Target, DNA sulfur modification protein DndE: MTLNKLHNTTIVSTELTHSRIKKLATKIGVSEDIISRLALGISIREGPVSDEWVPTKFNDEIIPESINSGKSLKGKTLFKNELALWMVLLSNKEGKMDSIEAARRKFILHWERGVEIITKEDNGEDWINLIASLYSPQDSQ

Starting nanobody (VHH): DVQLVESGGGLVQPGGSLRLSCAASESTISDDYVAWYRQGPGEQRELVAVITPKGRTIYADSVKGRFTISRDNAKNMVYLLMSNLRPEDTAVYYCNRLYYKPWGQGTQVTVSS

In silico complex, binder last:
Amino acid sequence: MTLNKLHNTTIVSTELTHSRIKKLATKIGVSEDIISRLALGISIREGPVSDEWVPTKFNDEIIPESINSGKSLKGKTLFKNELALWMVLLSNKEGKMDSIEAARRKFILHWERGVEIITKEDNGEDWINLIASLYSPQDSQ
Amino acid sequence: DVQLVESGGGLVQPGGSLRLSCAASESTISDDYVAWYRQGPGEQRELVAVITPKGRTIYADSVKGRFTISRDNAKNMVYLLMSNLRPEDTAVYYCNRLYYKPWGQGTQVTVSS
Repeated sequence: MTLNKLHNTTIVSTELTHSRIKKLATKIGVSEDIISRLALGISIREGPVSDEWVPTKFNDEIIPESINSGKSLKGKTLFKNELALWMVLLSNKEGKMDSIEAARRKFILHWERGVEIITKEDNGEDWINLIASLYSPQDSQ
Repeated sequence: DVQLVESGGGLVQPGGSLRLSCAASESTISDDYVAWYRQGPGEQRELVAVITPKGRTIYADSVKGRFTISRDNAKNMVYLLMSNLRPEDTAVYYCNRLYYKPWGQGTQVTVSS
């Protein structure tokens, strides 16, 4: 599998996830790319994601009319110079990827699930503590 | 890039039925999430239905109980069966692979007396 091919692919989310990313980025005050990388890390840490996974829209969630497409990123924008590291992290939880497209799909599903996890954990007032808790190494283990 | 082609639109009376088709001629789509969208006059495009690789289905509330998305992987096809059609279902309907960008030209559905 040639890693450079993944850098050149376009990574596309659902509209729901695009809306969630924008709300989180605005609230936290960081870029959407940073939200996306945090989401990837959180979801991969949770373990494998099903090839049948879909996001669950919460009852009070509204996708703004300004969101009319999924979020679109090039692989090189998302992974930067750390694509090999991201592939090791993914493969450690998912096993060996058989193709670039298999890896692309798993990263997209982890992106989607990770954004949903952050959205569920977001209680409005403790976002710094939320991110620190989700991102902290586990010392008790 | 895989281009999906929509077909089966037309003029239909309220309460009628219509089946839309979504085809890919040169690439298999059996491993893809496939979605139908629609865009009415002066409206934003909205998601109507999604089908997962193994056939799990998800619908917009506005079409639940009236529309059925299905796939036939042997024929490399995805369908949208629309029943009990209403004038507000009038739109251009698009199919696309959920996590990919290219849009087709769509197929017009008009529900009118």

The site on DndE comprised an acidic loop from Asp51 to Pro55, a helical face bearing Glu101, Arg104, Arg105, Ile108, Leu109 and Glu112, and segments around Thr14 and Glu65. The nanobody met it with its three complementarity-determining regions (CDRs) and framework residue Gln44. Numbering is sequential along each chain and follows no antibody scheme. All structures and outcomes here were predictions, with no measured affinity behind them. Each mutant was built on, and compared with, the best design so far, called the baseline.

## Mutant 1: I58Q

Ile58 in CDR2, which rested against target Val54, became glutamine. Computed binding was essentially unchanged, and the starting design remained the baseline. Gln58 kept the Val54 contact and added a hydrogen bond to the backbone of target Pro55, which may only have repaid the cost of taking the amide out of water.

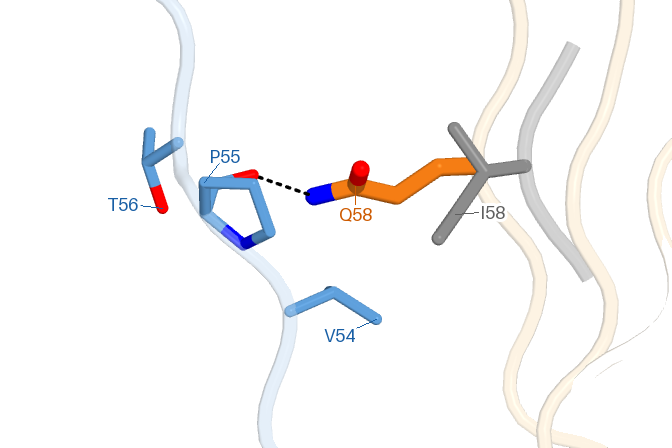
I58Q beside target Val54, Pro55 and Thr56, with the old side chain gray, the new one orange and the target's residues blue. Dashes in these pictures mark polar contacts in a single prediction; some don't hold up in repeat predictions, and the text doesn't count them.

## Mutant 2: Y99L

Leucine replaced CDR3 Tyr99, which lay against target Ser13, Thr14, Ile108, Leu109 and Glu112 and hydrogen-bonded through its backbone to Arg104. The mutant greatly underperformed in silico and was dropped. The model could not place it reliably. Leucine is hydrophobic, but was probably too small to span the surface covered by the ring.

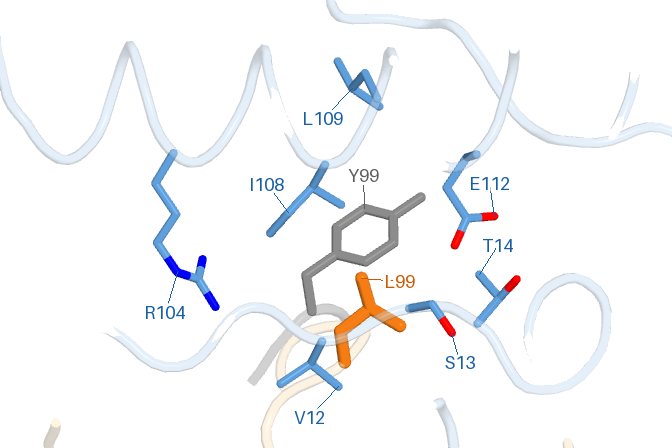
Y99L overlaid on the baseline pose, near target Thr14, Ile108, Leu109 and Glu112.

## Mutant 3: T52S and Y100F

Binder Thr52, hydrogen-bonded to target Glu52, lost its methyl group. Binder Tyr100, which hydrogen-bonded to target Glu101 and Arg104 and leaned on the latter, lost its hydroxyl. Computed binding fell sharply, and neither substitution was kept. No dependable complex emerged, so the loss could have reflected a looser CDR2, missing hydrogen bonds to the helix, or both.

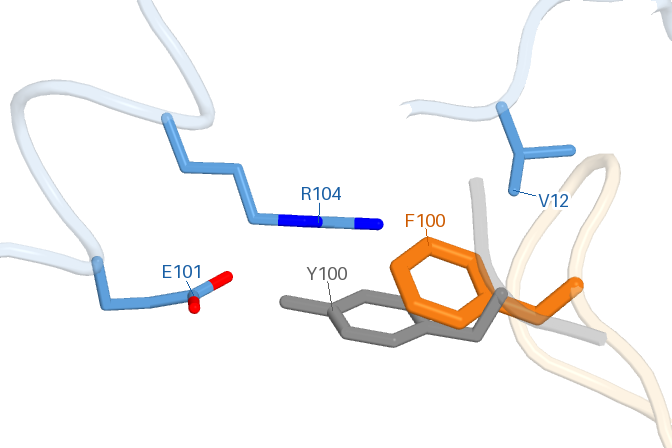
Y100F overlaid on the baseline pose, near target Val12, Glu101 and Arg104.

## Mutant 4: P53I and K54S

In CDR2, Pro53 only grazed target Asp51 and Glu52, while Lys54 lay against Glu52 and bonded to it through its own backbone. With isoleucine and serine in their places, the nanobody was far less likely to bind, by the model, and the baseline stood. Its position on the target was uncertain. Losing proline's rigidity, or a positive charge beside an acidic loop, could have contributed.

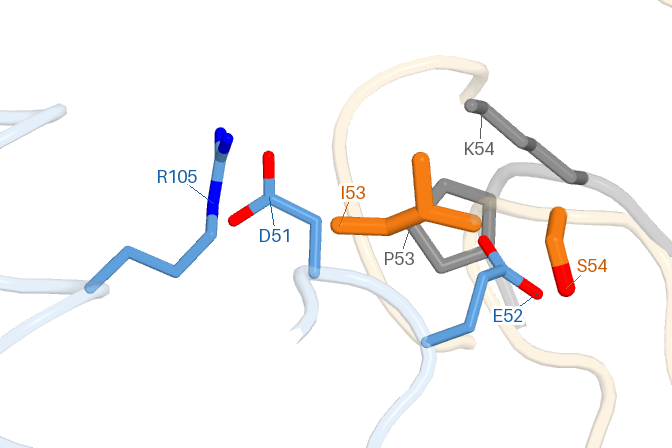
P53I and K54S overlaid on the baseline pose, near target Asp51, Glu52 and Arg105.

## Mutant 5: L98M

CDR3 Leu98, in contact with target Thr14, was exchanged for the unbranched, more flexible methionine. This mutant outperformed the starting design in silico and became the baseline. Met98 only brushed Thr14, while binder Gln44 gained a hydrogen bond to the backbone of target Pro64. The local contacts did not explain the gain, though a small shift in the nanobody's seating was possible.

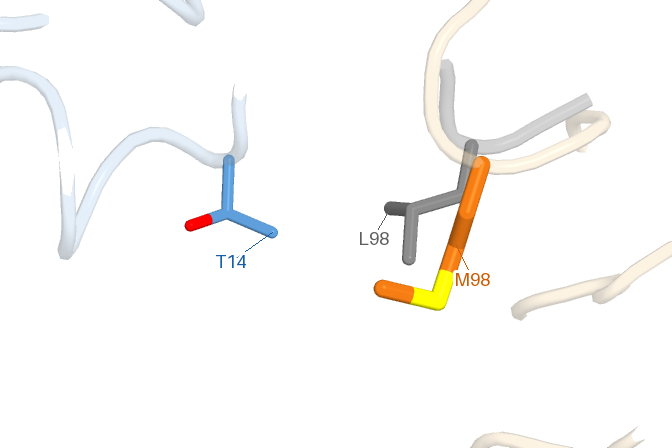
L98M beside target Thr14.

## Mutant 6: Y33H and Y99W

CDR1 Tyr33 hydrogen-bonded to the backbone of target Asp51 and Trp53 and touched Glu52, Trp53, Val54 and Leu109. It became histidine, while binder Tyr99, between the target's Thr14 segment and helix, became tryptophan. Computed binding went up, and both substitutions joined L98M in the baseline.

His33 retained only the Glu52 contact and the Trp53 backbone bond. Trp99 kept the tyrosine's contacts, reached target Val12 and formed a hydrogen bond to Glu112. A broad indole with an NH donor plausibly suited this hydrophobic patch and its acidic edge, but neither substitution was tested alone.

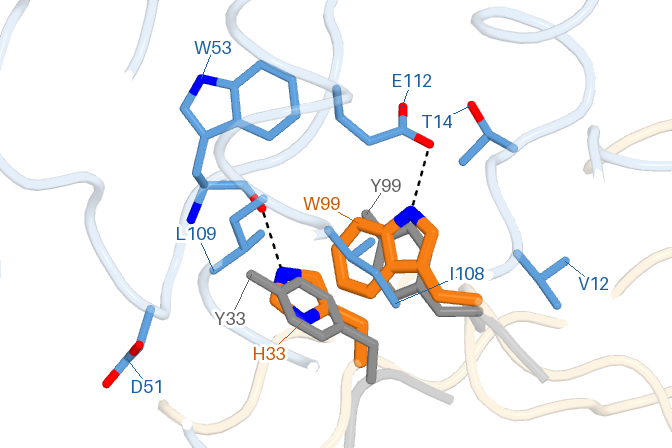
Y33H and Y99W among target Val12, Thr14, Asp51, Trp53, Ile108, Leu109 and Glu112.

## Mutant 7: R56E and Y100Q

Glutamate replaced CDR2 Arg56, which bonded to the backbone of target Glu52, and glutamine replaced binder Tyr100, the partner of target Glu101 and Arg104. The pair underperformed by a wide margin in silico and was discarded. No reliable pose was found. Repulsion from the acidic loop and loss of the ring against Arg104 were both plausible causes.

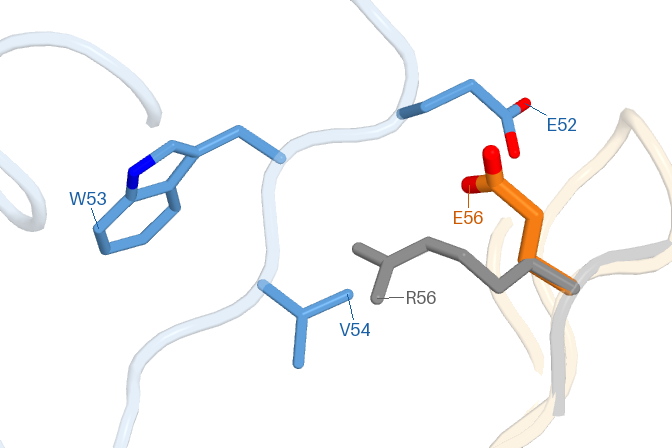
R56E overlaid on the baseline pose, near target Glu52, Trp53 and Val54.

## Mutant 8: T52Y

Binder Thr52, which in this baseline both touched and hydrogen-bonded to target Glu52, became tyrosine. The model rated binding far less likely, so threonine stayed. The mutant had no well-defined placement. Although tyrosine also carries a hydroxyl, its ring probably held that group too far out and crowded the target loop.

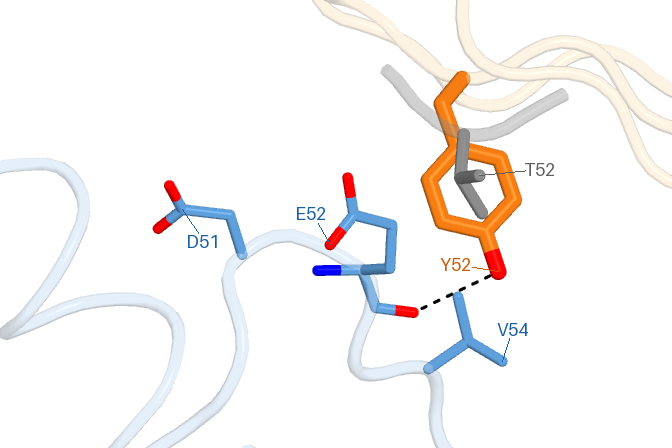
T52Y beside target Asp51, Glu52 and Val54.

## Mutant 9: H33V and T52H

Binder His33 and Thr52 both contacted target Glu52, and hydrogen-bonded to the Trp53 backbone and to Glu52, respectively. Changing them to valine and histidine sent computed binding steeply down, and the baseline was retained. The complex could not be modelled with confidence. Valine's side chain cannot hydrogen-bond, and histidine, like tyrosine, may have been too bulky at position 52.

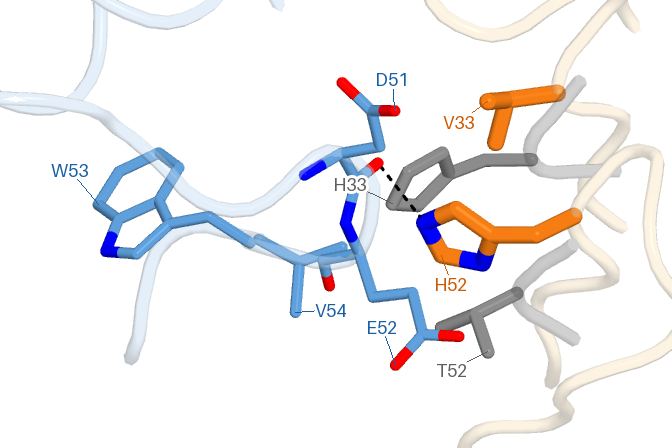
H33V and T52H beside target Asp51, Glu52, Trp53 and Val54.

## Mutant 10: G55M and Y100R

CDR2 Gly55, at the fringe of target Glu52, became methionine, and binder Tyr100, bonded to target Glu101 and Arg104, became arginine. The mutant heavily underperformed in silico and was set aside. It adopted no convincing pose. Arg100 may have been repelled by target Arg104, or a side chain at position 55 may have strained the CDR2 turn.

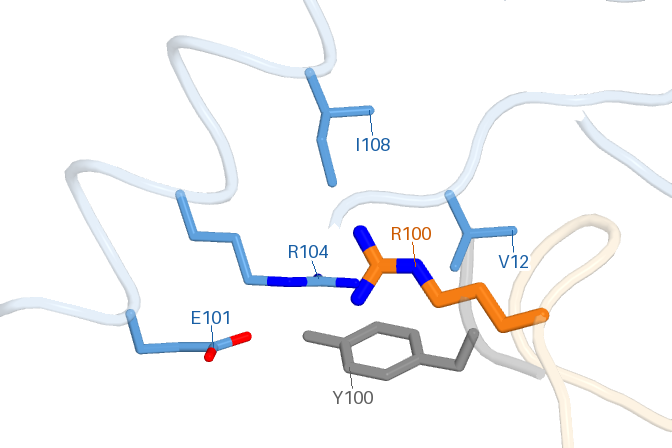
Y100R overlaid on the baseline pose, near target Val12, Glu101, Arg104 and Ile108.

## Mutant 11: P53T and R56K

Threonine replaced binder Pro53, which skimmed target Asp51 and Glu52, and lysine replaced Arg56, bonded to the Glu52 backbone. Binding became much less likely, by the model, and neither was carried forward. Thr53 gained a hydrogen bond to Glu52, and binder His33 gained one to the Asp51 backbone. However, Lys56 scarcely reached Glu52, and binder Trp99 lost target Thr14. Preserving charge and adding hydrogen bonds apparently did not compensate for the altered fit.

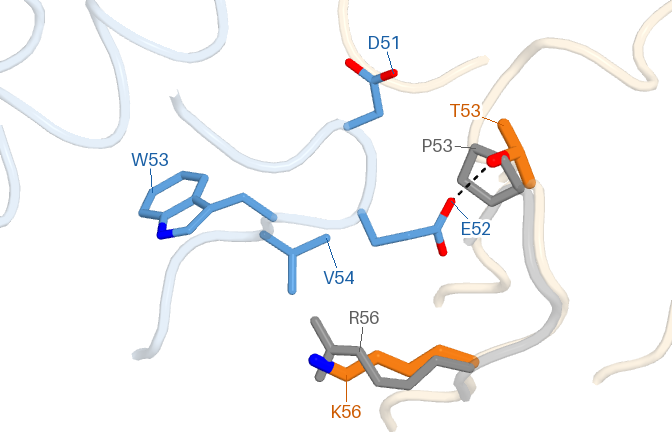
P53T and R56K beside target Asp51, Glu52, Trp53 and Val54.

## Mutant 12: P53G and I58E

Binder Pro53, at the edge of the acidic loop, became glycine, and Ile58, against target Val54, became glutamate. Computed binding went down, leaving the baseline in place. Gly53 still grazed target Glu52 and Glu58 still met Val54, but binder Trp99 lost target Val12 and Thr14. A more flexible or more negative CDR2 may have shifted the whole nanobody.

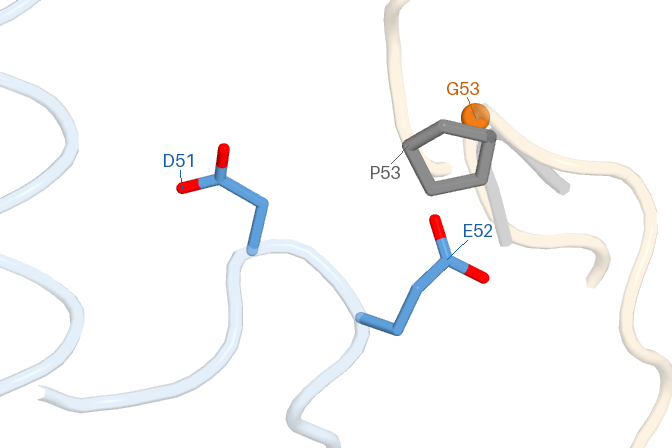
P53G beside target Asp51 and Glu52.

## Mutant 13: W99D and K101I

In CDR3, aspartate replaced Trp99, which bridged the target's Thr14 segment and helix, and isoleucine replaced Lys101, which lay against target Val12 and Ser72. The mutant was rejected after a large fall in computed binding. No trustworthy pose remained. Aspartate removed the aromatic surface and probably put a like charge near target Glu112, although the share due to K101I was unknown.

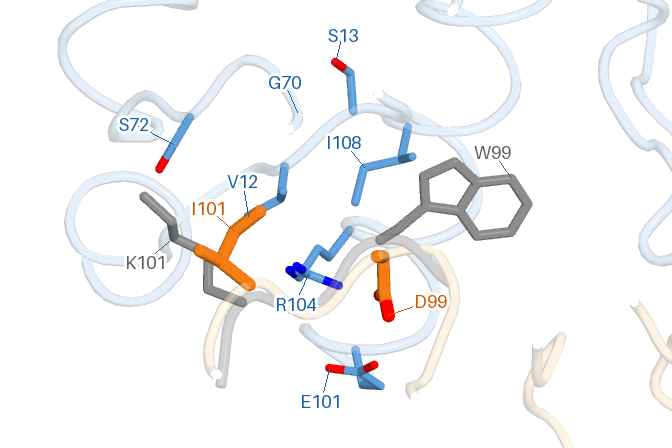
W99D and K101I overlaid on the baseline pose, near target Val12, Ser13, Ser72, Arg104 and Ile108.

## Mutant 14: Y100V and K101D

Binder Tyr100, engaged with target Glu101 and Arg104, became valine, while Lys101, on target Val12 and Ser72, became aspartate. This pair underperformed in silico and was not kept. Neither new residue held a steady contact, and binder Trp99 lost Val12, which together probably accounted for the decline. The penalty was smaller than in the other Tyr100 mutants, so losing that tyrosine did not necessarily explain their larger falls.

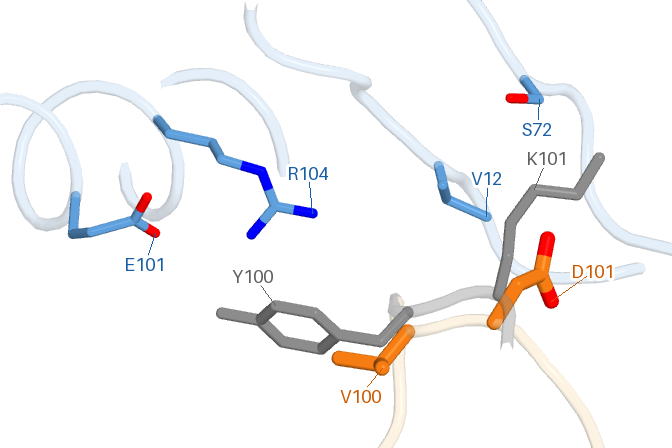
Y100V and K101D near target Val12, Ser72, Glu101 and Arg104.

## Mutant 15: T52S and P53A

Binder Thr52, bonded to and resting on target Glu52, became serine, and Pro53, lightly touching the same loop, became alanine. By the model, this mutant was far less likely to bind, and the baseline held. Ser52 kept the hydrogen bond without the packing, and Ala53 only brushed Glu52. Binder His33 switched its bond from the backbone of target Trp53 to that of Asp51. Binder Trp99 gained target Arg105 but lost Thr14 and its bond to Glu112. Trimming CDR2 thus appeared to disturb distant contacts.

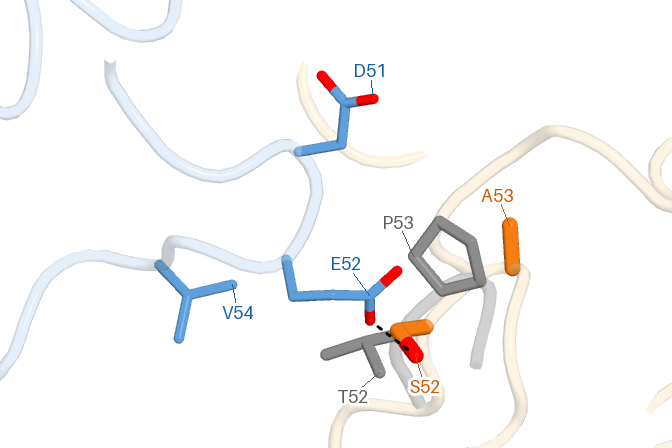
T52S and P53A beside target Asp51, Glu52 and Val54.

## Mutant 16: P53V and I58H

Valine replaced binder Pro53, marginally in contact with target Asp51 and Glu52, and histidine replaced Ile58 on target Val54. Computed binding dropped steeply, and both were discarded. The new residues made much the same contacts as the old, but binder Arg56 lost its bond to the Glu52 backbone and Trp99 lost target Thr14. A change in CDR2 shape was one possible explanation.

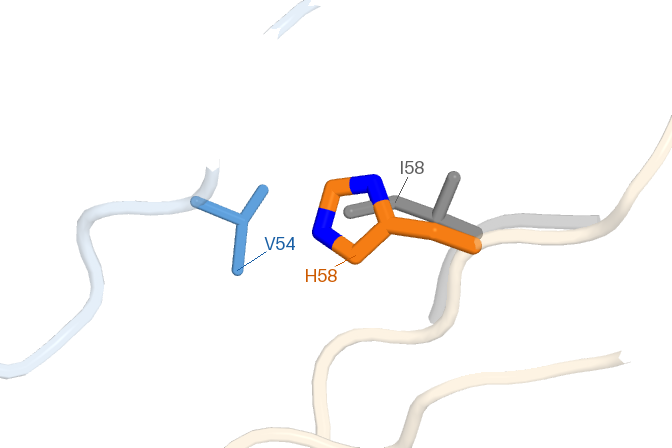
I58H beside target Val54.

## Mutant 17: D32A and H33R

CDR1 Asp32, close to the like charge of target Glu101, became alanine. Binder His33, which touched target Glu52 and bonded to the Trp53 backbone, became arginine. The mutant strongly underperformed in silico and was not adopted. Its placement was unresolved. Both changes looked electrostatically reasonable, but arginine may have been too long for the space, or Asp32 may have supported the CDR1 conformation.

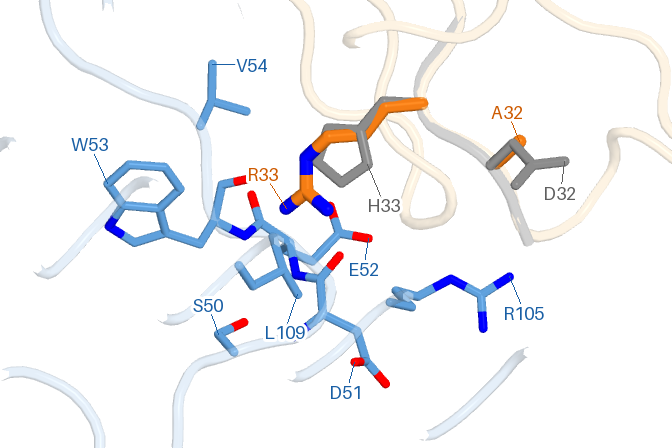
D32A and H33R overlaid on the baseline pose, near target Asp51, Glu52, Trp53, Arg105 and Leu109.

## The final design

The best design overall was mutant 6, which carried Y33H, L98M and Y99W and far outperformed the starting nanobody in silico, with a confidently modelled interface.

Final nanobody: DVQLVESGGGLVQPGGSLRLSCAASESTISDDHVAWYRQGPGEQRELVAVITPKGRTIYADSVKGRFTISRDNAKNMVYLLMSNLRPEDTAVYYCNRMWYKPWGQGTQVTVSS

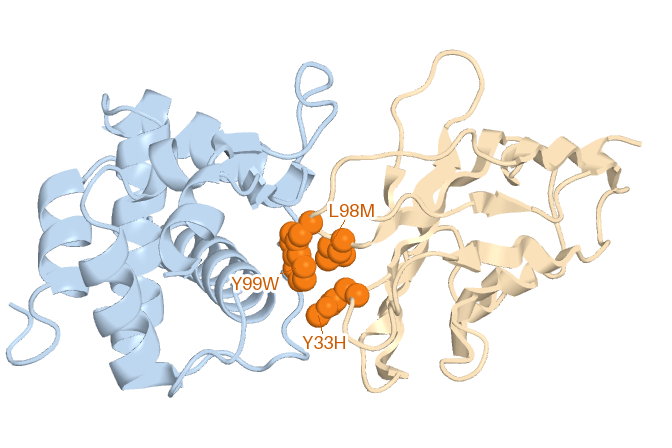
The final complex, with the target pale blue, the binder pale orange and the side chains that differ from the start as orange spheres.

## What the predictions favored

In CDR3, the predictions favored a large aromatic residue at position 99, with tryptophan covering target Val12 to Thr14, Ile108 and Leu109 and hydrogen-bonding to Glu112. Beside it, they favored a flexible methionine at 98 near target Thr14, a hydrogen-bonding tyrosine at 100 for target Glu101 and Arg104, and a long lysine at 101 along target Val12 and Ser72.

Against the target's acidic loop, the preferred binder had a hydrogen-bonding ring at 33, a compact threonine at 52, proline at 53, glycine at 55, and basic Lys54 and Arg56, all gathered around target Glu52. Position 58 accepted isoleucine or glutamine against target Val54.

The clearest changes to avoid were shrinking the ring at 99 to leucine and putting a bulky ring at 52, since each alone sharply lowered computed binding. Replacing Pro53 or Tyr100, or adding acidic side chains at the interface, was also consistently disfavored, although that evidence came only from paired substitutions.